The target was a bacterial nucleotidyl transferase of the AbiEii/AbiGii toxin family.

Target sequence: MASLTLDHPESLVPEARAVLSRMGPLAWAQDFYLAGSAALALYTGHRPVSDLDLMSNANRLTSPDRRDLLGELLALDSATEVETARDGYLSVRVGGAVGVRFFYYPYPLVHPFEDFAGLAVASAADLGLMKLGAIISRGTRRDFVDLYLLCRRLPLAELLPLAEDKFGHVRDFLLQALKGLADLSEIEGEPMPRLSVPLEWGEVEAWLRAQVRELGRAHVGLGT

Starting minibinder: MTPELIQQEKENAEYLKIFDEFIALDPKIFPDKKEMKEFERKLRAKKEKFIEEARKELKERLK

Structure prediction before any mutation:
């Protein structure tokens, strides 16, 4: 198992960390796990994050489910406001400051959860795969930077064999991911995200090209 | 054709576009021009194999 731990609690801005710590021990929160940018930054420490993404493979977030969840959130903080609600999704703002988004996300986990403040957190491998899934659709410069910094400690070659276990429904996930990693044309005008570590886009771009070359060669059978 | 077969043909067409889009990308993935041509050749062969398999599957389902 890769030696990635949740060593960067400072990545959560104070308000978000406070909300997460208050909800983590609560019974209803055990239906969810932390994912997205907040979870990734707990592993990497590369940028500050103010919003929380919570996933569940069991809570379908139907109208009754969302009603029950909102009741719990109001008990946690009476100033909680709903921003968006639909089947499979609830977005709220807690304390006027912290965005918290809830997703029904029915894909299997490839590695065990980690724990932070009583809340389950997606593994680095699961987060890497989720990031690749997003890149298949449309990668942003932030997505590529996030992936690069994760993959400095969890190589892409170790992630991609796990994709069938999580996204077995996606035809030829590897080919689609490699195409997404190679297609940088749509992000030419995007700024670098604000980072807590020094990093130039040229370094990320060089890494992406090398990964596509190495893994693409293996995929089409040029290796061995 | 049934609605299921029509949907399958749409999905097959979307998958085939991925090969064409990847081949058309202009990053210098392989510094060696000979290796770049070999990669492209193998990617095209993978596409053609998929076309043949999809054609056979459709023929079976229309029996």
């Amino acid at each position: 198992m890769a030696s990635l731990t949740l060593d960067h609690p400072e990545s959560l801005v104070p308000e978000a960390r406070a909300v997460l710590s208050r909800m983590g021990p609560l019974a209803w929160a055990q239906d969810f796990y932390l994912a997205g940018s907040a979870a990734l930054a707990l592993y990497t420490g590369h940028r500050p994050v103010s919003d929380l993404d919570l996933m569940s493979n069991a809570n379908r977030l139907t109208s009754p489910d969302r009603r029950d969840l909102l009741g719990e959130l109001l008990a946690l903080d009476s100033a909680t406001e709903v921003e968006t609600a639909r089947d499979g999704y609830l977005s709220v703002r807690v304390g006027g400051a912290v965005g918290v988004r809830f997703f029904y996300y029915p894909y299997p986990l490839v590695h065990p959860f980690e724990d932070f403040a009583g809340l389950a957190v997606a593994s680095a491998a699961d987060l890497g795969l989720m990031k690749l899934g997003a890149i298949i659709s449309r990668g942003t410069r932030r997505d590529f930077v996030d992936l690069y910094l994760l993959c400095r400690r969890l190589p892409l070659a170790e992630l991609l064999p796990l994709a069938e276990d999580k996204f077995g429904h996606v035809r030829d996930f590897l080919l689609q991911a490699l195409k997404g990693l190679a297609d940088l044309s749509e992000i030419e005008g995007e700024p670098m995200p604000r980072l807590s570590v020094p990093l130039e886009w040229g370094e990320v771009e060089a890494w992406l090209r090398a990964q596509v070359r190495e893994l693409g060669r293996a995929h089409v059978g040029l290796g061995t | 054709m049934t609605p299921e077969l029509i949907q399958q043909e749409k999905e097959n067409a979307e998958y085939l576009k991925i090969f064409d889009e990847f081949i058309a990308l202009d990053p210098k993935i392989f510094p060696d021009k000979k290796e770049m041509k070999e990669f492209e050749r193998k990617l095209r062969a993978k596409k053609e194999k998929f076309i043949e398999e999809a054609r056979k599957e459709l023929k079976e389902r229309l029996k």

All structures and binding changes here were predicted by computer, not measured in the lab.

Following Phe50 to Met, the binder was predicted to bind the target more weakly. The ring, on the binder's second helix, had rested against target Arg171, which methionine only grazed. Losing that packing with nothing in exchange may have been the cost. The starting sequence remained the working design.

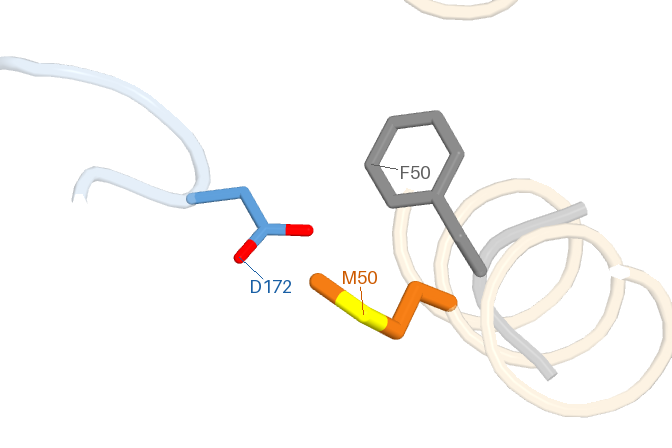
Phe50 to Met near target Asp172, with the old binder laid onto the new pose, the old side chain gray, the new one orange and the target blue. Throughout, dashed lines are the polar contacts of just the one model drawn; the text counts only contacts that most of the models share.

After Ile18 to Val and Phe39 to Tyr, the predicted affinity was lower. Val18, on the first helix, still met target Leu175, Gln176 and Lys179, and Tyr39, on the second, still met target Gly216, Val220 and Leu222. The contacts did not explain the loss, and neither mutation was kept.

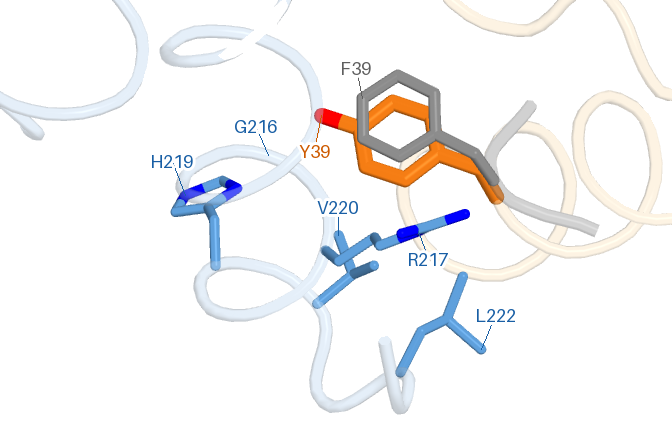
Phe39 to Tyr among target Gly216, Arg217, His219, Val220 and Leu222.

With Phe30 to Leu, modelled binding dropped sharply. From the loop between the binder's helices, Phe30 had lain against target Arg213 and Arg217, whereas the variant could not be placed reliably. A flat aromatic face probably suited those arginines better than a branched side chain. Phe30 stayed.

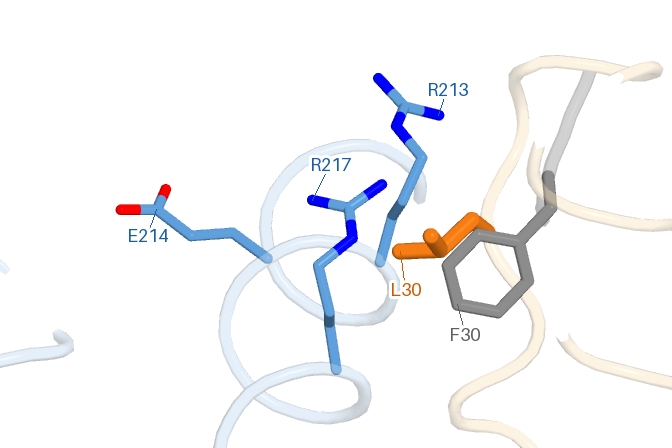
Phe30 to Leu near target Arg213, Glu214 and Arg217, with the variant laid onto the earlier pose.

Following Phe39 to Met, the binder was expected to bind more weakly. Phenylalanine had covered target Gly216, Val220 and Leu222, but with methionine the binding arrangement became uncertain. Glycine leaves a shallow hollow on a helix, which a rigid ring may have filled better than a flexible chain. The mutation was dropped.

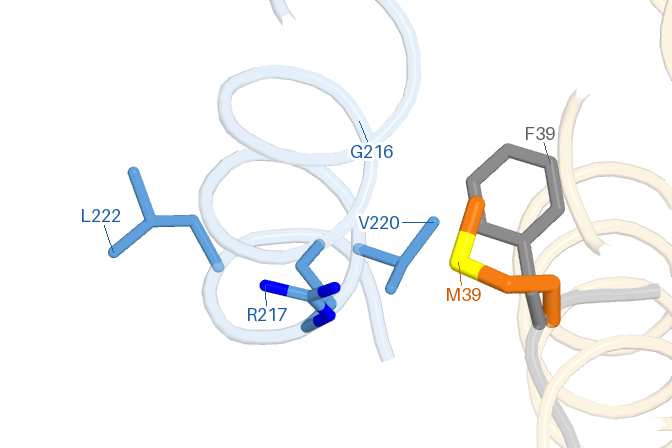
Phe39 to Met with target Gly216, Arg217, Val220 and Leu222.

After Ala24 to Ser and Lys42 to Ala, the computed affinity was higher. Position 24, on the first helix, had no lasting target contact either way. On the second helix, Ala42 kept the lysine's contacts with target Val220 and Leu222, plausibly suiting that nonpolar pair better, though this variant did not separate the mutations. Elsewhere, binder Asp26 and Glu35 gained salt bridges to target Arg209 and Arg213, respectively, and binder Ile29 reached Arg209. This became the working design.

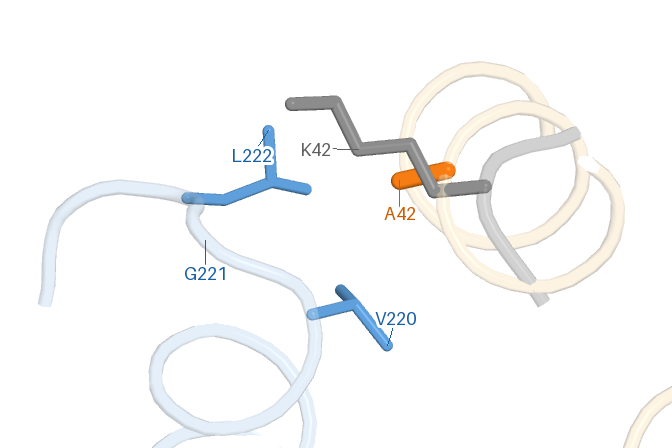
Lys42 to Ala beside target Val220, Gly221 and Leu222.

When Ile18 to Glu and Ala42 to Ser were tried, predicted binding fell steeply. Ile18 had contacted target Leu175, Gln176 and Lys179, and Ala42 target Val220 and Leu222, but the variant gave no dependable complex. Both mutations put polar groups where hydrocarbon had packed, and burying either could have been costly. Both were discarded.

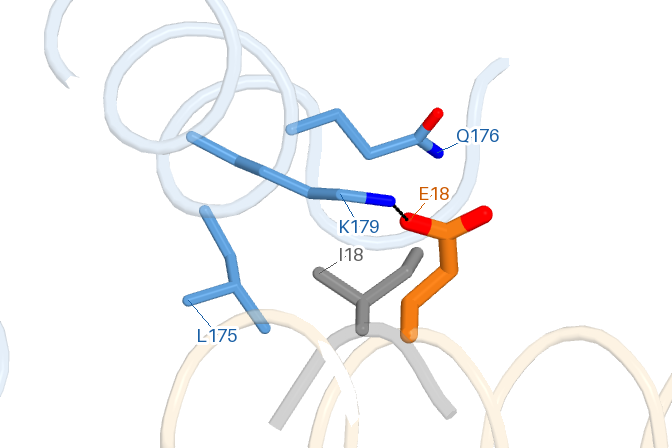
Ile18 to Glu with target Leu175, Gln176 and Lys179.

Following Asp26 to Leu, the binder was predicted to bind much more strongly. This first-helix position gave up its salt bridge to target Arg209, and leucine found no consistent partner, so the benefit was probably indirect. Binder Lys28 stopped pressing its positive side chain against Arg209 and made a backbone hydrogen bond with it instead. Target Arg213 gained a backbone hydrogen bond with binder Ile29 and packing from binder Pro31, although binder Phe30 lost touch with target Arg217. Less repulsion and a better-seated loop may have outweighed the losses. Leu26 joined the working design.

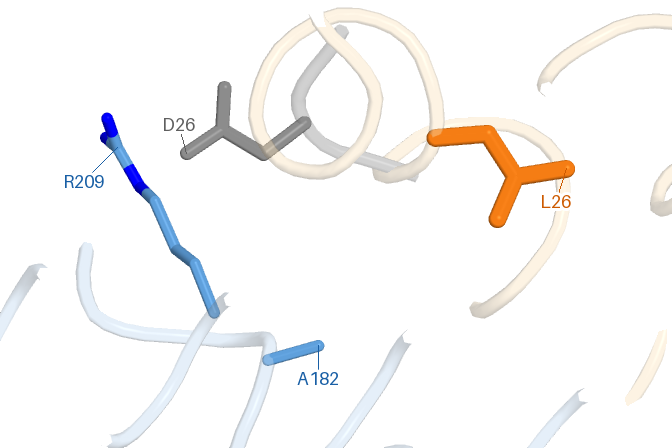
Asp26 to Leu near target Ala182 and Arg209.

After Phe22 to Leu, the predicted affinity was about the same. This first-helix side chain kept target Leu178 and Lys179 but no longer reached Leu175 or Val212. New contacts from binder Leu43 to target Val220 and binder Lys46 to target His219 may have compensated. The working design retained Phe22.

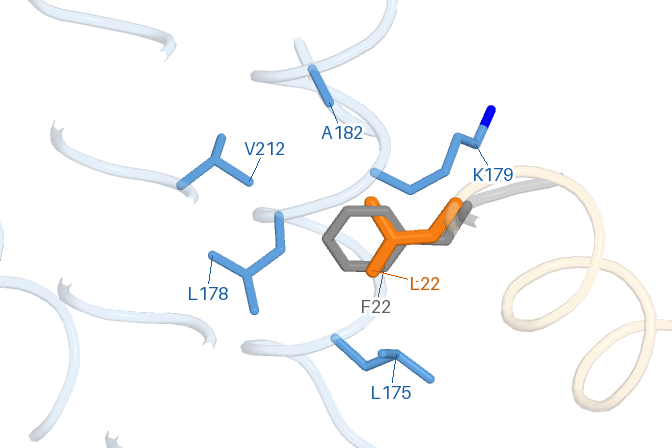
Phe22 to Leu among target Leu175, Leu178, Lys179, Ala182 and Val212.

With Phe19 to Leu and Ala42 to Lys, modelled binding dropped. Leu19, on the first helix, still touched target Leu175, while Lys42 kept target Val220 but lost Leu222. Binder Ile18 slipped off Leu175, and binder Ile29 and Pro31 lost packing against target Arg213, despite new contacts elsewhere. The result fitted a preference for alanine at 42, but the smaller residue at 19 could also have been responsible. Neither was kept.

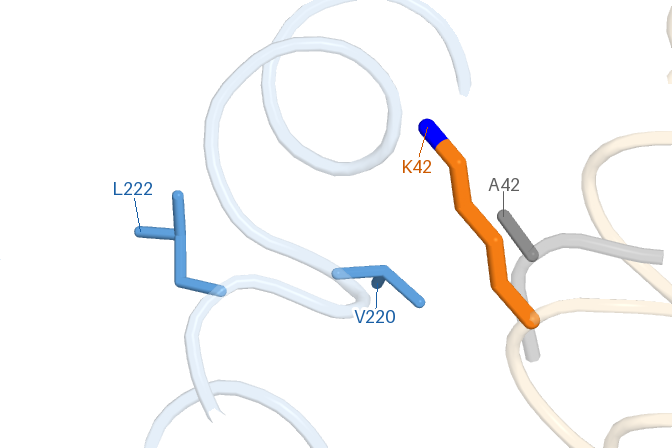
Ala42 to Lys beside target Val220 and Leu222.

Following Lys46 to Leu, the binder was expected to bind about as strongly as before. This second-helix position traded a salt bridge with target Asp172 for nonpolar contact with target Val220, apparently an even exchange. Lys46 stayed.

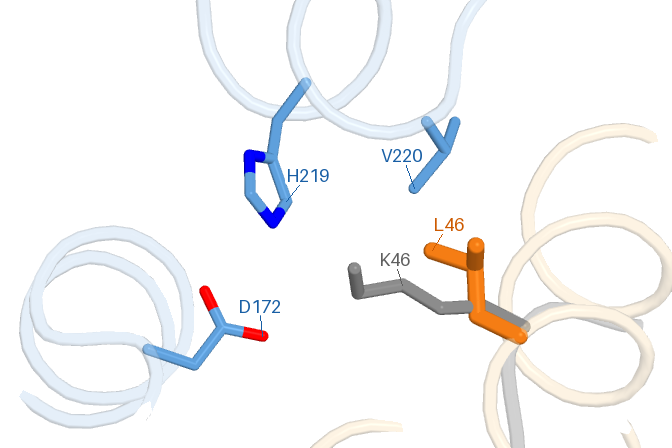
Lys46 to Leu with target Asp172, His219 and Val220.

After Leu25 to Phe, the computed affinity was essentially unchanged. Leucine, on the first helix, had sat against target Ala182 and Asp183, and the ring extended that contact to Lys179. There seemed to be room for more bulk but no reward for it, and Leu25 was retained.

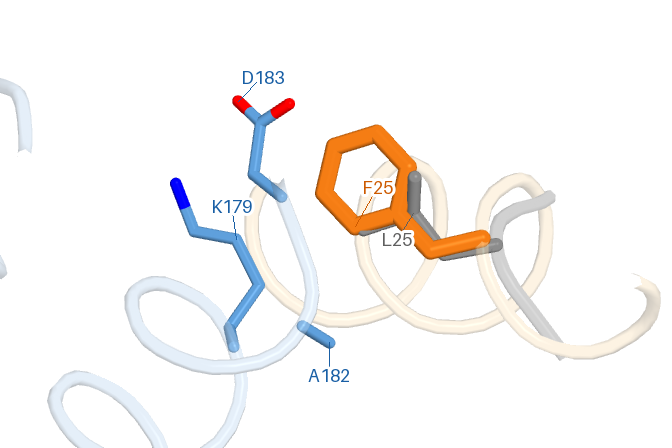
Leu25 to Phe against target Lys179, Ala182 and Asp183.

When Phe39 to Ser was tried, predicted binding fell. In the working design, the ring had covered target Gly216, Arg217 and Val220. Serine instead touched target Leu222 and hydrogen-bonded to the backbone of target Gly223. Binder Phe22 and Phe30 also picked up Leu222, while binder Glu38 lost its salt bridge to Arg217. The rearranged contacts apparently could not replace the ring, and the variant was set aside.

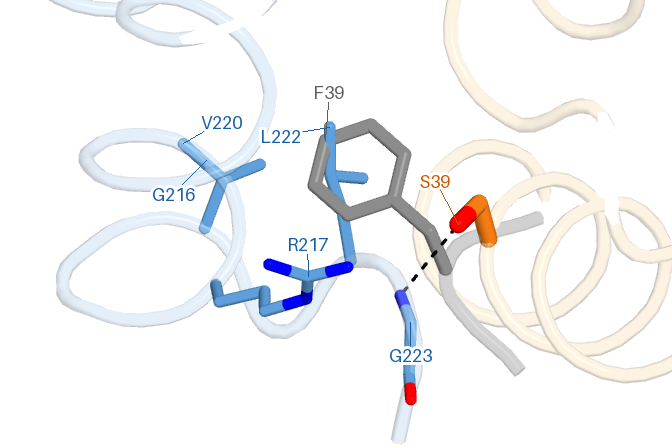
Phe39 to Ser with target Gly216, Arg217, Val220, Leu222 and Gly223.

Following Leu25 to Phe together with Phe39 to Tyr, the binder was predicted to bind about as well as before. Phe25 again added contact with target Lys179. Tyr39 preserved the packing against target Gly216, Arg217 and Val220 and added a hydrogen bond to the Gly216 backbone. Tolerance of tyrosine here hinted that Val18 had caused the earlier loss in its pairing with Tyr39, although the surrounding sequence had since changed. The working design stood.

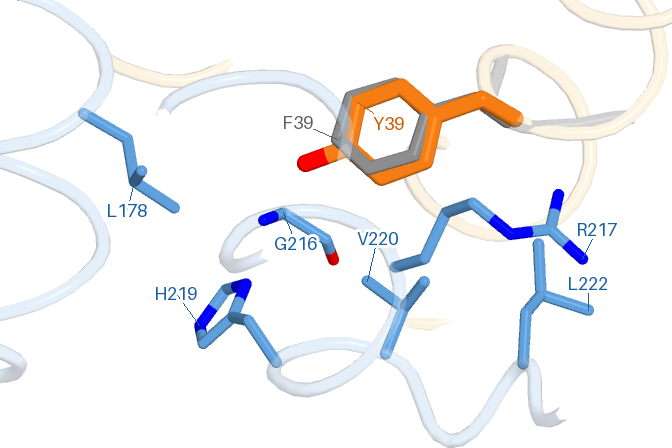
Phe39 to Tyr among target Leu178, Gly216, Arg217, His219, Val220 and Leu222.

After Phe22 to Leu and Leu43 to Asn, the predicted affinity was far lower. Leu22 kept target Leu175, Leu178 and Lys179 but lost Val212. Leu43, on the second helix, had only brushed target Leu175 and Val220, whereas asparagine hydrogen-bonded to target His219. The backbone hydrogen bonds linking binder Lys28 and Ile29 to target Arg209 and Arg213 disappeared. Since Leu22 alone had been tolerated, suspicion fell on Asn43 or the combination, perhaps because a polar amide unsettled an already thinned hydrophobic cluster. Both were discarded.

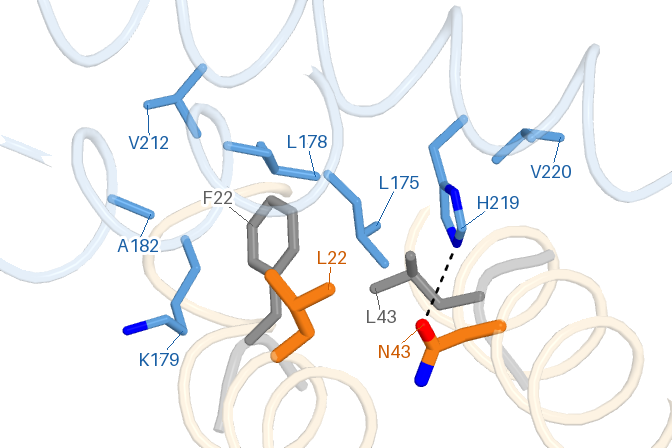
Phe22 to Leu and Leu43 to Asn, with target residues including Leu175, Leu178, Lys179, Val212, His219 and Val220.

With Asp20 to Asn and Phe50 to Glu, modelled binding rose. Position 20, on the first helix, had no regular target partner before or after. Glu50 gave up the packing against target Arg171 and sat near the like-charged target Asp172, so the mutated residues' own contacts did not explain the gain. Elsewhere, binder Glu11 gained a backbone hydrogen bond with Arg171, binder Phe30 regained target Arg217 and binder Leu43 settled against target Val220, while the losses included binder Lys46's salt bridge to Asp172. Neither mutation could be credited alone, and both entered the working design.

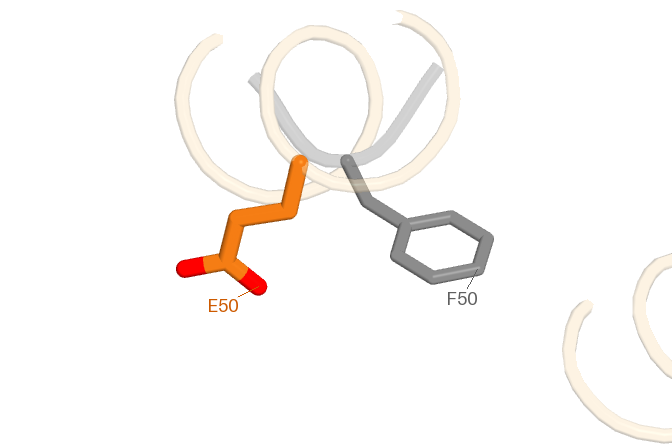
Phe50 to Glu, with the old binder laid onto the new pose and no target residue close enough to draw.

Following Leu25 to Tyr and Lys28 to Asp, the binder was expected to bind about as strongly as before. Tyr25 kept target Ala182 and Asp183, reached Lys179 and hydrogen-bonded to Asp183. Near the end of the first helix, Lys28 had by then only skimmed target Arg209, and Asp28 made a backbone hydrogen bond with it. Such bonds compete with water, which may be why they added little. Neither mutation was kept.

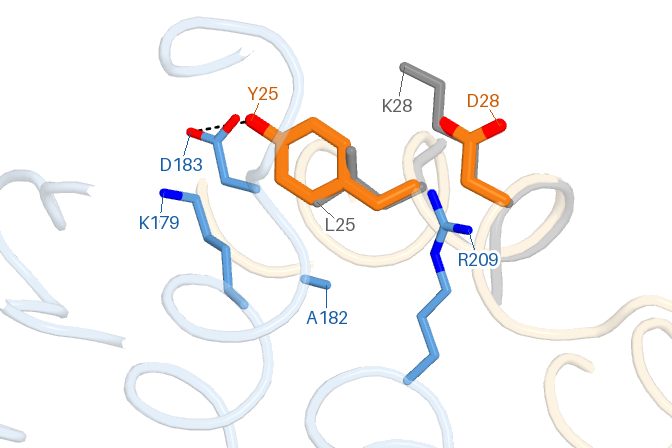
Leu25 to Tyr and Lys28 to Asp with target Lys179, Ala182, Asp183 and Arg209.

The best design overall carried Asp20 to Asn, Ala24 to Ser, Asp26 to Leu, Lys42 to Ala and Phe50 to Glu. It had a confidently modelled interface and was predicted to bind far more strongly than the starting binder.

Final sequence: MTPELIQQEKENAEYLKIFNEFISLLPKIFPDKKEMKEFERALRAKKEKEIEEARKELKERLK

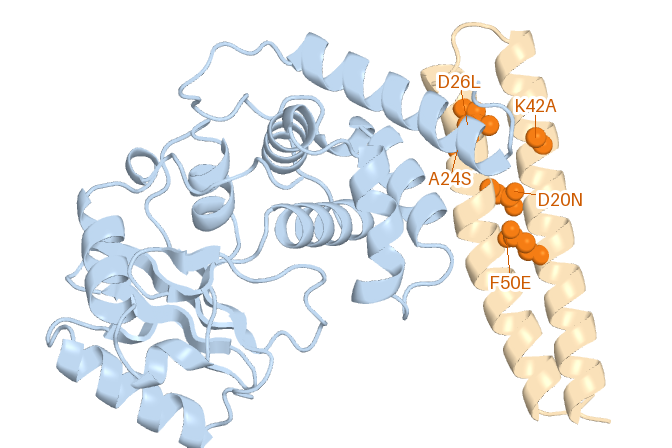
The whole final complex, with the target pale blue, the binder pale orange and the side chains that differ from the start as orange spheres.

For this target, the predictions favored a hydrophobic binder face with polar contacts around it. On the first helix, Ile18, Phe19, Phe22, Leu25 and Ile29 covered the target surface around Leu175, Lys179, Ala182 and Val212. Position 22 accepted leucine and position 25 larger aromatics, without predicted gain. Rings were preferred at binder position 30, against target Arg213 and Arg217, and at 39, over target Gly216 and Val220, where tyrosine also appeared acceptable. Paired mutations pointed less firmly to isoleucine at 18, alanine at 42 and leucine at 43. Around this face, binder Asn12 bonded to target Arg171, Tyr15 and Lys47 to target Asp172, Glu21 to target Lys179 and Glu38 to target Arg217, though none of these was tested by mutation.

The predictions argued against removing the rings at 30 or 39 and, more tentatively, against polar replacements at 18, 42 or 43. They also gave little reason to chase individual hydrogen bonds or salt bridges: at binder position 26, they strongly favored a leucine with no lasting target contact over an aspartate paired with target Arg209.